User: What chemical problem does this site on the acetyltransferase-like protein from Deinococcus pose for an antibody Fv?

Advisor: It mixes glutamates and an arginine with exposed hydrophobic side chains, largely on strands and loops. A binder has to cover the greasy parts without stranding the charges beside them. All structures and outcomes here are model predictions, not experimental results.

User: These are the sequences.

Target: MTGDLQVRNDAAQSRYELTQGGEVLGYAEYEAQGDTLDFTHTQVSEEHQGEGLGERLVRGALDDVRAQGQKVIASCPFVGSFIRKHAEYGDLLA

Starting Fv: VH: QVQLKESGPGLVAPSQSLSITCTVSGLSITGQRFNWVRQPPGKGLEWLGMIISPYLKDYNSTLKSRLSISKDNSKSQIFLKMNSLQTIDDARYYCVRVEGGPPYDFYWGQGTLVTVSA VL: QAVVTQESALTTSPGETVTLTCRSSTGAITDGYRVNWVQEKPDHLFTGLIGAKNNRIPGVPARFSGSLIGDKAALTITGAQTEDEAIYFCALQGGTPLVFGGGTKLTVL

Predicted complex (target, then binder):
Amino acid sequence: MTGDLQVRNDAAQSRYELTQGGEVLGYAEYEAQGDTLDFTHTQVSEEHQGEGLGERLVRGALDDVRAQGQKVIASCPFVGSFIRKHAEYGDLLA
Amino acid sequence: QVQLKESGPGLVAPSQSLSITCTVSGLSITGQRFNWVRQPPGKGLEWLGMIISPYLKDYNSTLKSRLSISKDNSKSQIFLKMNSLQTIDDARYYCVRVEGGPPYDFYWGQGTLVTVSA
Amino acid sequence: QAVVTQESALTTSPGETVTLTCRSSTGAITDGYRVNWVQEKPDHLFTGLIGAKNNRIPGVPARFSGSLIGDKAALTITGAQTEDEAIYFCALQGGTPLVFGGGTKLTVL
């Protein structure tokens, strides 16, 4: 299944989604606090773990956060680890 | 308006399988999270599992070996299958929608009673 | 795994304020949890009352409110009505599972 992967913000469900062919492969849940998004839980399909999809999801989410002029709290360990490994996103931390 | 309705067999013989269908109206179910919950007679509520997509499911760890949750987006249906039923599985079974963002709706179906007996 | 504890029963009178609580065995309930409150009436009729972030679900009477009090989640009924006699469950979600409390039977006399 090699269709286009997309990361999008589903604000109605308070989560960024990684999708392929319209099906959700992973999500990063957040709690909105004004212009700050507190990322609380990240999950990626078990059958796709180890394929870098979690990092692609979080990268897409943080890129969108930057484009919207927002800030981040990384309560989710996966997002926190991603930011520690990718210093270019450190300025997003609230 | 969003409505959830469970449909199940009523009676199931011991050691047989249970299949329940939740039919949803008023909402496209694609990418939406749905939960299965049960209430044994005179007891509290037990979460069975959830599904977002064919790739994103989770199950109650003590029951995981006997459970399968699936969905058919085109039919607006969510399915629960439970194998190897015993009398301890007597319960009213519910599908439940919990939104993760405003307004954080928390909807229940009417439930369907399942009794395990010869 | 987490055990969620609620008062087994509470009694109040019409017009009184009553608070039901919800405690987690794993520690304080913080604003990182999604806390949901649901009402059960006869015949097994479940109605959502309070969703995450203490949001009152549309259509729920204003007398119902959710909050965090100390290390617990709370449901407050301000000016209880006889129709509020029911069983109330809290459900905690810090990830994918919904962990239900044992339920509080509220009697309004």
């Amino acid at each position: 299944m090699t269709g286009d992967l997309q990361v999008r913000n589903d604000a109605a469900q308070s989560r960024y989604e990684l999708t392929q062919g319209g099906e959700v492969l992973g999500y990063a849940e957040y709690e909105a606090q004004g212009d700050t998004l507190d990322f609380t839980h990240t999950q990626v399909s078990e059958e796709h773990q180890g394929e870098g999809l979690g990092e692609r999801l979080v990268r897409g989410a943080l890129d969108d956060v930057r484009a919207q002029g927002q800030k981040v709290i990384a309560s989710c360990p996966f997002v926190g680890s991603f930011i520690r490994k990718h210093a270019e996103y450190g300025d997003l931390l609230a | 308006q969003v409505q959830l309705k469970e449909s199940g067999p009523g009676l199931v013989a011991p050691s047989q399988s249970l299949s329940i269908t939740c039919t949803v109206s008023g909402l496209s179910i694609t990418g939406q999270r749905f939960n299965w919950v049960r209430q044994p007679p005179g007891k509290g509520l037990e979460w069975l599992g959830m599904i977002i997509s064919p790739y994103l499911k989770d199950y109650n760890s003590t029951l995981k070996s006997r459970l399968s949750i699936s969905k058919d987006n085109s039919k607006s249906q969510i399915f629960l299958k439970m194998n190897s039923l015993q009398t301890i599985d007597d319960a009213r079974y519910y599908c439940v929608r919990v939104e993760g963002g405003p307004p954080y709706d928390f909807y229940w179906g009417q439930g369907t009673l399942v009794t395990v007996s010869a | 795994q987490a055990v969620v504890t609620q008062e087994s029963a509470l009694t109040t009178s019409p017009g009184e304020t009553v608070t039901l609580t919800c405690r987690s065995s794993t520690g304080a309930i913080t604003d990182g949890y999604r806390v949901n409150w649901v009402q059960e009436k006869p015949d097994h009729l479940f109605t959502g009352l309070i969703g995450a972030k203490n949001n009152r679900i549309p259509g729920v009477p204003a007398r119902f409110s959710g909050s965090l009090i100390g290390d617990k989640a709370a449901l407050t009924i301000t000016g209880a009505q006889t129709e509020d006699e029911a069983i109330y469950f809290c459900a905690l979600q810090g990830g994918t599972p919904l962990v239900f409390g044992g339920g509080t039977k509220l009697t309004v006399l």

How do they meet?

Advisor: Binder residues carry VH or VL, numbered sequentially along each chain; all others are the target's. CDR-H2 lies across Glu23 to Tyr27 and reaches Gln43 to His48. VH Arg33 pairs with Glu29, and VL Arg34 with Glu29 and Glu31. This design is the first baseline.

User: What does VH Gln32Leu + VL Gly32Arg do?

Advisor: It is predicted to be helpful and becomes the baseline. In CDR-H1, VH Leu32 packs against Gln13, which the glutamine only grazed. In CDR-L1, VL Arg32 brushes Glu31, Asp38, Thr40 and Ser75, where glycine had no steady contact. Better packing or positive charge near acids could explain the gain, but the edits are not separated.

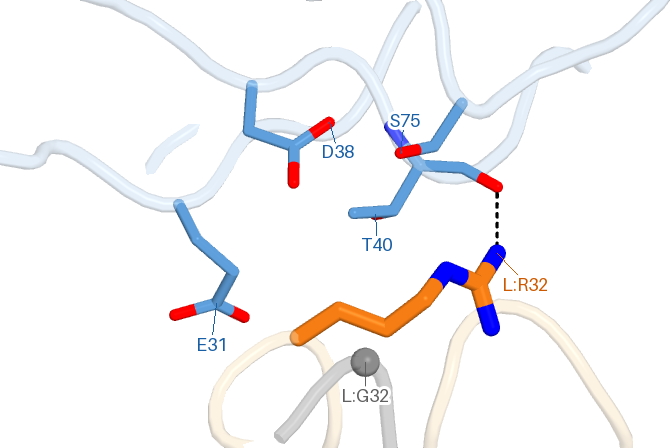
VL Gly32Arg near Glu31, Asp38, Thr40 and Ser75, with the old side chain gray, the new one orange and target residues blue. Each close-up shows one of several predicted models, with close polar atoms joined by dashes; the text goes by what most predictions agree on, which may be fewer bonds.

User: And VL Arg32Glu + VL Arg34Lys?

Advisor: That gives a large predicted loss and no reliable pose. In CDR-L1, VL Arg34 forms two salt bridges and a hydrogen bond to the Tyr30 backbone. Lysine keeps the charge but may not span those partners, while VL Glu32 would bring an acid toward acids. The baseline stays.

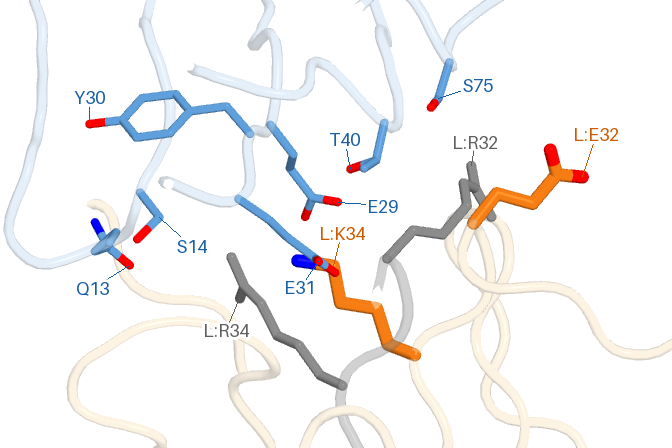
VL Arg34Lys and VL Arg32Glu with Glu29, Tyr30 and Glu31.

User: What about VH Leu56Trp + VH Gly100Leu?

Advisor: Predicted affinity decreases sharply, and the binder cannot be placed with confidence. VH Leu56 in CDR-H2 nestles against Val24 to Tyr27, Gln43 and Val44, where tryptophan may be too bulky. VH Gly100 in CDR-H3 makes a backbone hydrogen bond to Ser14, which leucine could disturb.

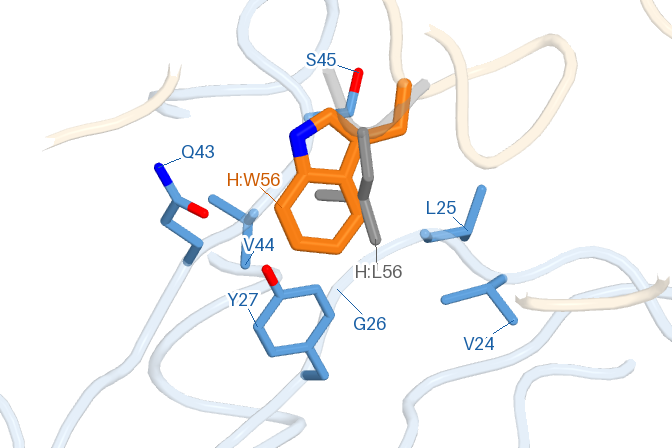
VH Leu56Trp with Val24 to Tyr27 and Gln43 to Ser45.

User: How does VH Thr30Ile + VH Arg33His fare?

Advisor: This mutant is predicted to be very harmful. Both edits lie in CDR-H1, and VH Ile30 skims Gly22 just as threonine does. VH His33 gives up the arginine's Glu29 salt bridge and Tyr27 hydrogen bond, only grazing Gln13, and CDR-H2 loses some packing. A shorter, mostly neutral side chain may suit this acidic neighborhood poorly, though the edit is not isolated.

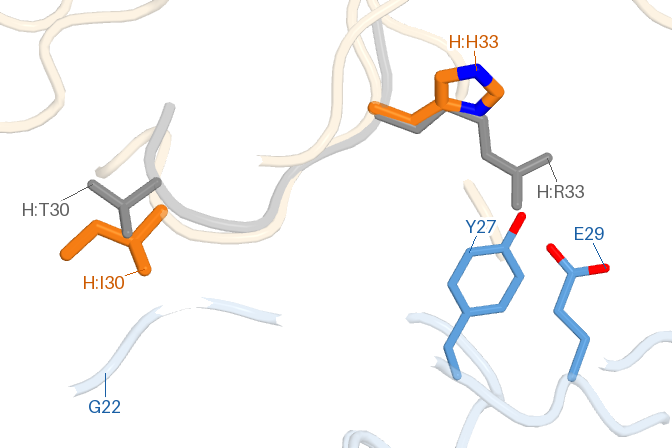
VH Arg33His and VH Thr30Ile with Gly22, Tyr27 and Glu29.

User: What happens with VH Leu56Asn + VL Gly95Ser?

Advisor: The predicted loss is large, with no dependable pose. Asparagine is near leucine's size but would put an amide into a largely hydrophobic patch. VL Gly95 in CDR-L3 lightly touches Glu29 and His41, and serine might crowd that spot.

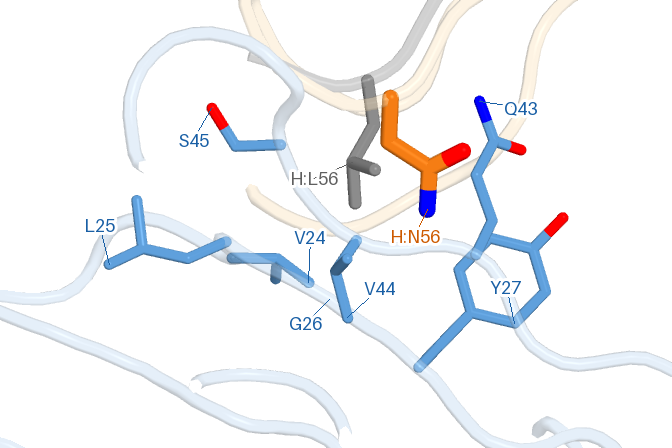
VH Leu56Asn laid onto the baseline pose, with Val24 to Tyr27 and Gln43 to Ser45.

User: And VH Gly101Thr + VL Arg32Tyr?

Advisor: Predicted affinity decreases. In CDR-H3, VH Thr101 trades glycine's backbone hydrogen bond with Ala12 for packing on Gln13. VL Tyr32 rests on Pro77, away from the acids that arginine approaches. VH Arg33 also loses its Glu29 bridge, so the new packing apparently fails to repay the lost polar contacts.

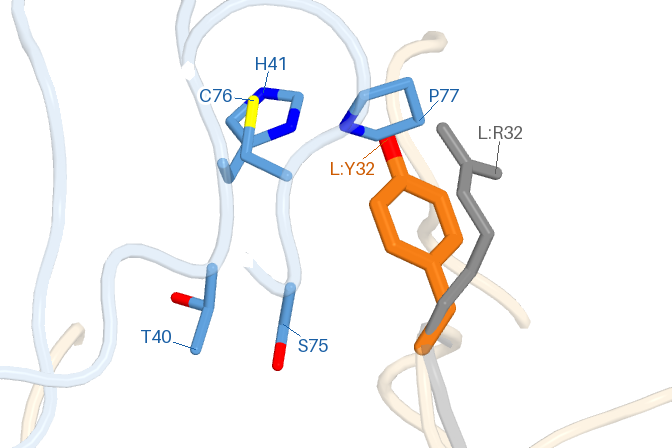
VL Arg32Tyr, with the old binder laid onto the new pose, near Thr40, His41 and Ser75 to Pro77.

User: What of VL Arg34Thr + VL Gly95Leu?

Advisor: A large predicted loss follows, and the pose becomes uncertain. Threonine has neither the reach nor the charge to bridge Glu29 and Glu31, while leucine adds bulk where glycine lies close to His41. Either could contribute.

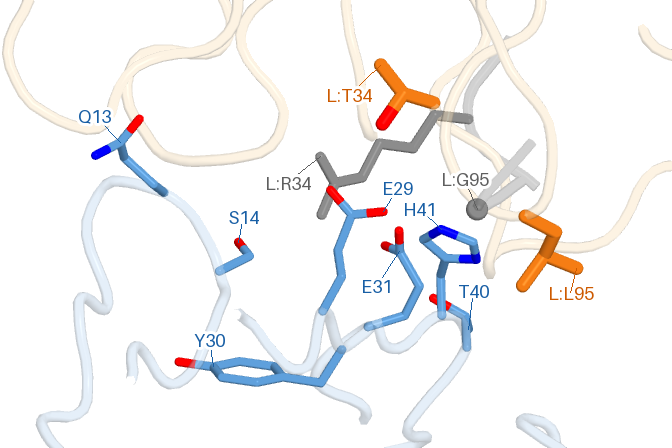
VL Arg34Thr and VL Gly95Leu laid onto the baseline pose, with Glu29, Glu31 and His41.

User: How about VH Arg33Lys + VH Leu56Ile?

Advisor: Predicted affinity increases, making this the baseline. VH Ile56 keeps all of leucine's partners except Gly26. VH Lys33 only brushes Gln13 and Glu29, losing the salt bridge and the Tyr27 hydrogen bond, but also the close approach to Arg15. Relief of that repulsion may help, yet histidine removes it too, so the contacts do not fully explain the gain. That salt bridge, at least, appears dispensable.

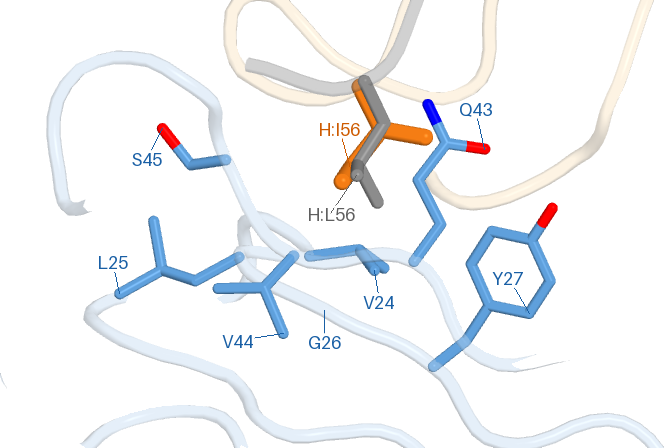
VH Leu56Ile with Val24 to Tyr27 and Gln43 to Ser45.

User: What does VH Gly31Ser + VH Tyr55Gln do?

Advisor: It is predicted to be harmful. VH Ser31 in CDR-H1 preserves the backbone hydrogen bonds to Gln13 and Arg15. In CDR-H2, VH Tyr55 lies against Glu23, Leu25, Glu47 and His48; glutamine keeps Leu25 and hydrogen-bonds to Ser45 and Glu47. Exposed hydrogen bonds compete with water and may be worth less than the ring's broad cover.

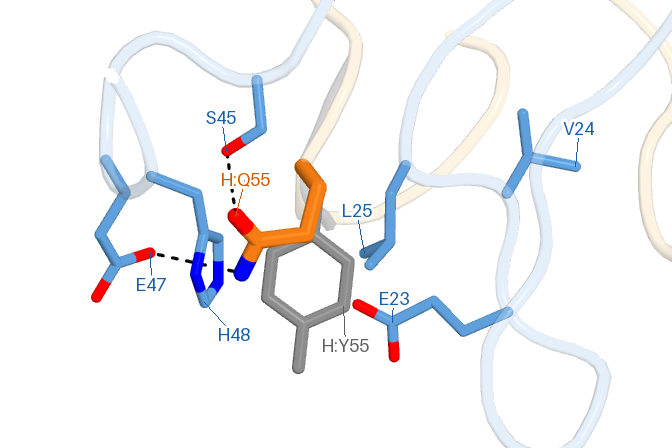
VH Tyr55Gln with Glu23, Leu25, Ser45, Glu47 and His48.

User: And VL Arg34Asp + VL Gly95Thr?

Advisor: Predicted affinity decreases greatly, and no trustworthy pose emerges. Aspartate would face Glu29 and Glu31 with their own charge, probably turning attraction into repulsion. The threonine near His41 may add to the damage.

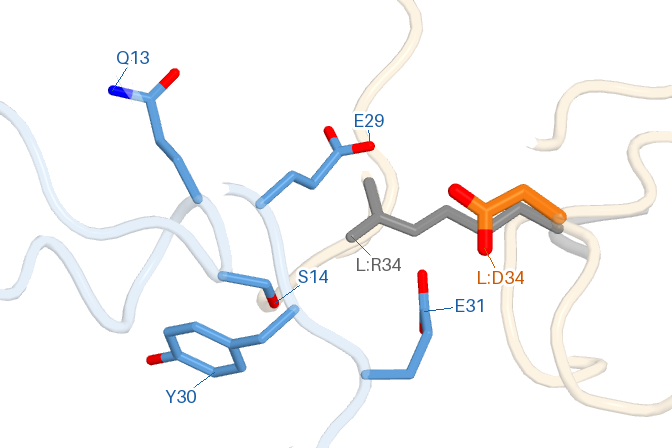
VL Arg34Asp laid onto the baseline pose, with Glu29, Tyr30 and Glu31.

User: What about VL Gly95Met alone?

Advisor: It brings a predicted loss. Glycine grazes His41, whereas methionine finds no steady partner, and VL Arg34 stops packing against Glu31. Glycine may leave room or permit a loop shape that side chains disrupt, consistent with the serine, leucine and threonine mutants.

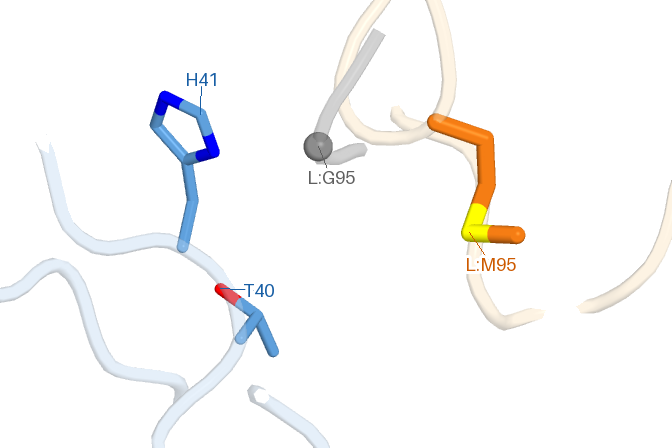
VL Gly95Met near Thr40 and His41.

User: And VH Ile52Glu?

Advisor: This edit is predicted to be severely harmful, leaving the pose unresolved. VH Ile52 in CDR-H2 sits against Arg15, Val24 and Tyr27. Although glutamate might pair with Arg15, burying its charge against the other two probably costs more.

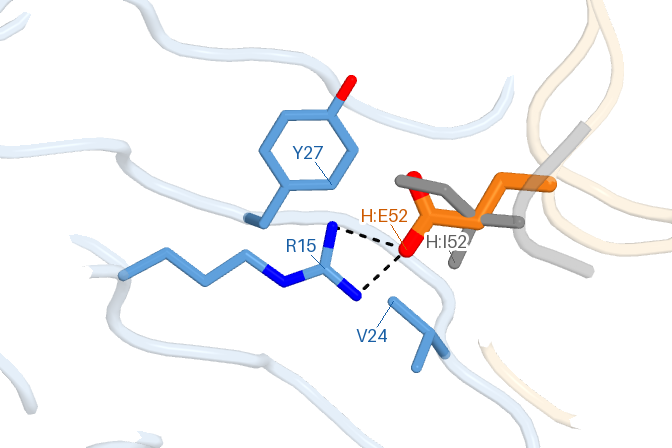
VH Ile52Glu with Arg15, Val24 and Tyr27.

User: What does VL Arg34Thr do by itself?

Advisor: The predicted loss is large, again without a credible pose, so this edit suffices without VL Gly95Leu. The arginine's hold on Glu29, Glu31 and the Tyr30 backbone appears to anchor the complex. The lysine and aspartate mutants agree, though each carries another edit.

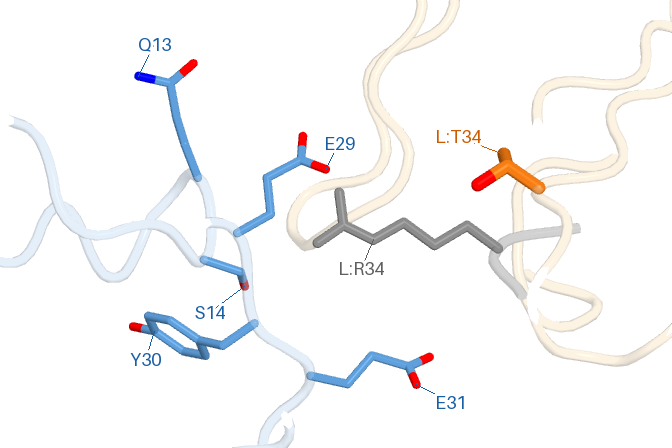
VL Arg34Thr with Glu29, Tyr30 and Glu31.

User: How does VH Gly100Met fare?

Advisor: It yields a predicted gain and becomes the baseline. Glycine's backbone hydrogen bond to Ser14 gives way to packing against Gln13, Arg15, Tyr27 and Glu29. Flexible methionine plausibly fills the space between the ring and the carbon stretches of those polar side chains, outweighing a few contacts lost nearby. The earlier leucine mutant also carries VH Leu56Trp, so it is no fair comparison.

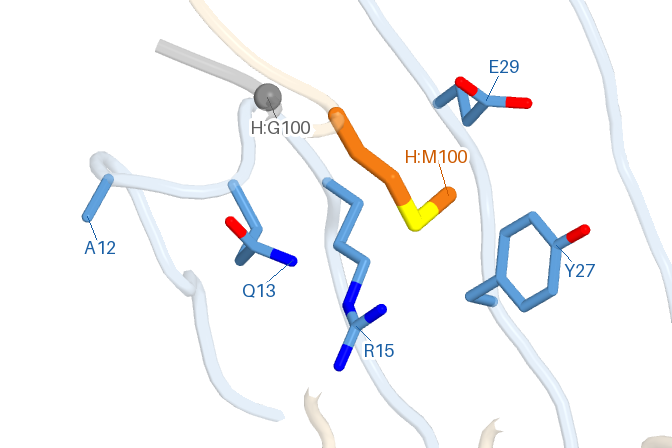
VH Gly100Met with Ala12, Gln13, Arg15, Tyr27 and Glu29.

User: What about VH Met100Lys + VL Lys53Tyr?

Advisor: Predicted affinity decreases steeply. VH Lys100 bridges Glu29 and Glu31 but abandons Gln13, Arg15 and Tyr27. In CDR-L2, VL Tyr53 loses the lysine's Glu31 salt bridge and finds no lasting contact. VL Arg34 also loses its Glu29 bridge, so the new charge may merely displace an existing partner.

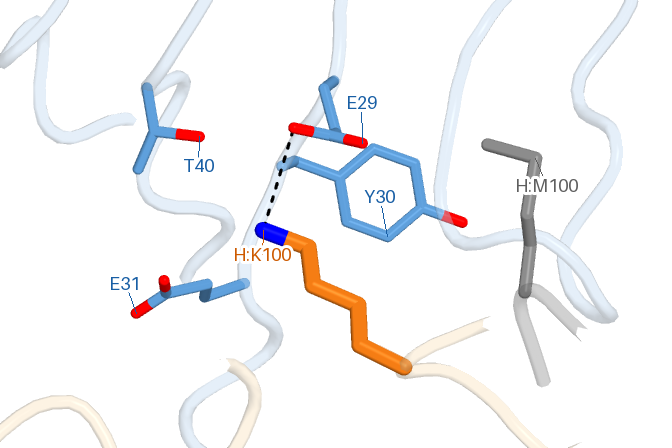
VH Met100Lys, with the old binder laid onto the new pose, near Glu29, Tyr30, Glu31 and Thr40.

User: And VH Ile56Phe + VH Pro102Met?

Advisor: The pair is predicted to be very harmful. VH Phe56 adds Gly26, Tyr27 and Ser45 to isoleucine's partners, and VH Met102 in CDR-H3 reaches Glu31, whereas proline skims Ser14. However, VH Leu32 leaves Gln13, framework VH Asn73 loses its hydrogen bond to Glu23, and VH Asp58 nears the like-charged Glu46. The ring may shift the binder, or the loop may need proline's rigidity.

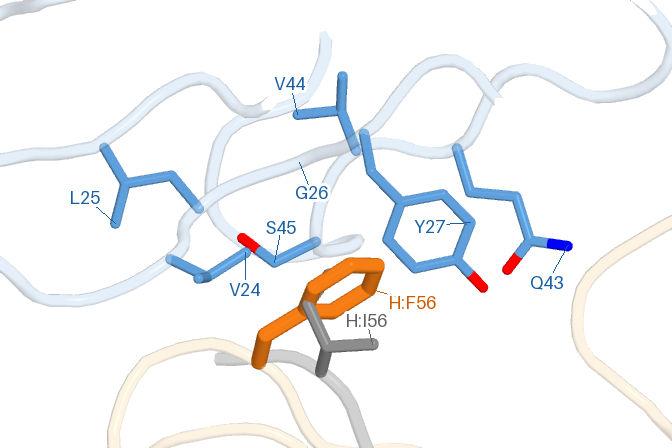
VH Ile56Phe with Val24 to Tyr27 and Gln43 to Ser45.

User: What happens with VH Ile56Val + VH Pro102Lys?

Advisor: The result is a large predicted loss. VH Val56 picks up Val24 and Tyr27 but lets go of Val44, VH Lys102 grazes Ser14 as proline does, and the VH Asn73 hydrogen bond disappears. Such modest changes hardly explain the size of the loss. Both mutants that replace this proline suffer, but both also alter VH Ile56.

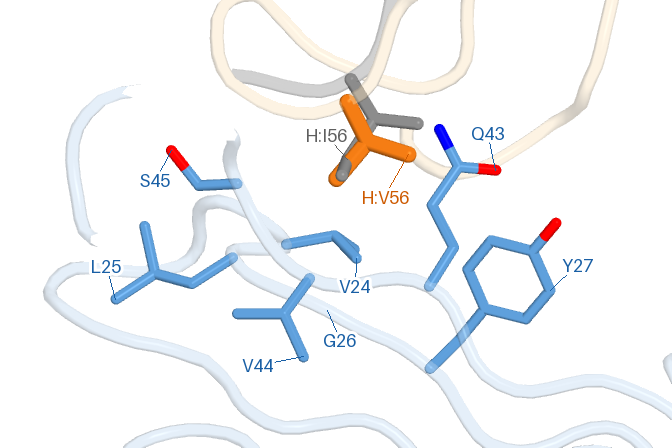
VH Ile56Val with Val24 to Tyr27 and Gln43 to Ser45.

User: Which design is best overall?

Advisor: The baseline carrying VH Gln32Leu + VH Arg33Lys + VH Leu56Ile + VH Gly100Met + VL Gly32Arg. It shows a large predicted gain over the start, with a confidently modelled interface.

Final Fv: VH: QVQLKESGPGLVAPSQSLSITCTVSGLSITGLKFNWVRQPPGKGLEWLGMIISPYIKDYNSTLKSRLSISKDNSKSQIFLKMNSLQTIDDARYYCVRVEMGPPYDFYWGQGTLVTVSA VL: QAVVTQESALTTSPGETVTLTCRSSTGAITDRYRVNWVQEKPDHLFTGLIGAKNNRIPGVPARFSGSLIGDKAALTITGAQTEDEAIYFCALQGGTPLVFGGGTKLTVL

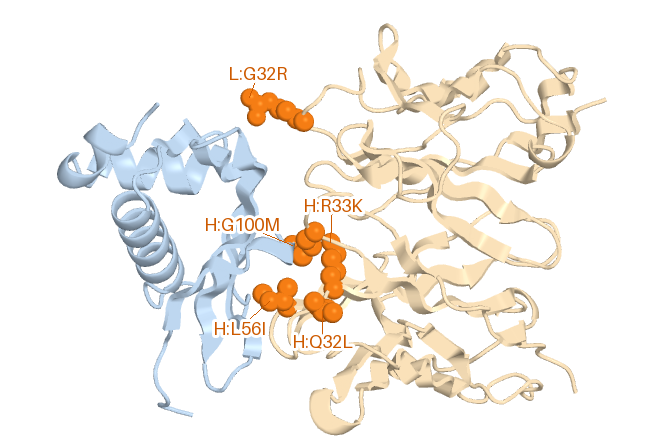
The final complex, with the target pale blue, the binder pale orange and side chains that differ from the start as orange spheres.

User: So what does this target want from a binder?

Advisor: The predictions favor positive charge at Glu29 and Glu31, supplied by VL Arg34 and VL Lys53, beside well-fitted hydrophobic packing. That means VH Ile52 against Val24 and Tyr27, and methionine at VH 100 between Gln13, Arg15, Tyr27 and Glu29. VL Arg34, VH Ile52 and VH Met100 have the clearest support, from single edits.

Paired edits suggest isoleucine or leucine at VH 56 for Leu25, Gln43 and Val44, an aromatic ring at VH 55, and leucine at VH 32 against Gln13, with lysine at VH 33 and arginine at VL 32.

The predictions argue against replacing VL Arg34, adding a side chain at VL Gly95 or burying an acid at VH 52. Less certainly, they disfavor acids near the target's glutamates, bulky, small or polar residues at VH 56, and removing VH Pro102.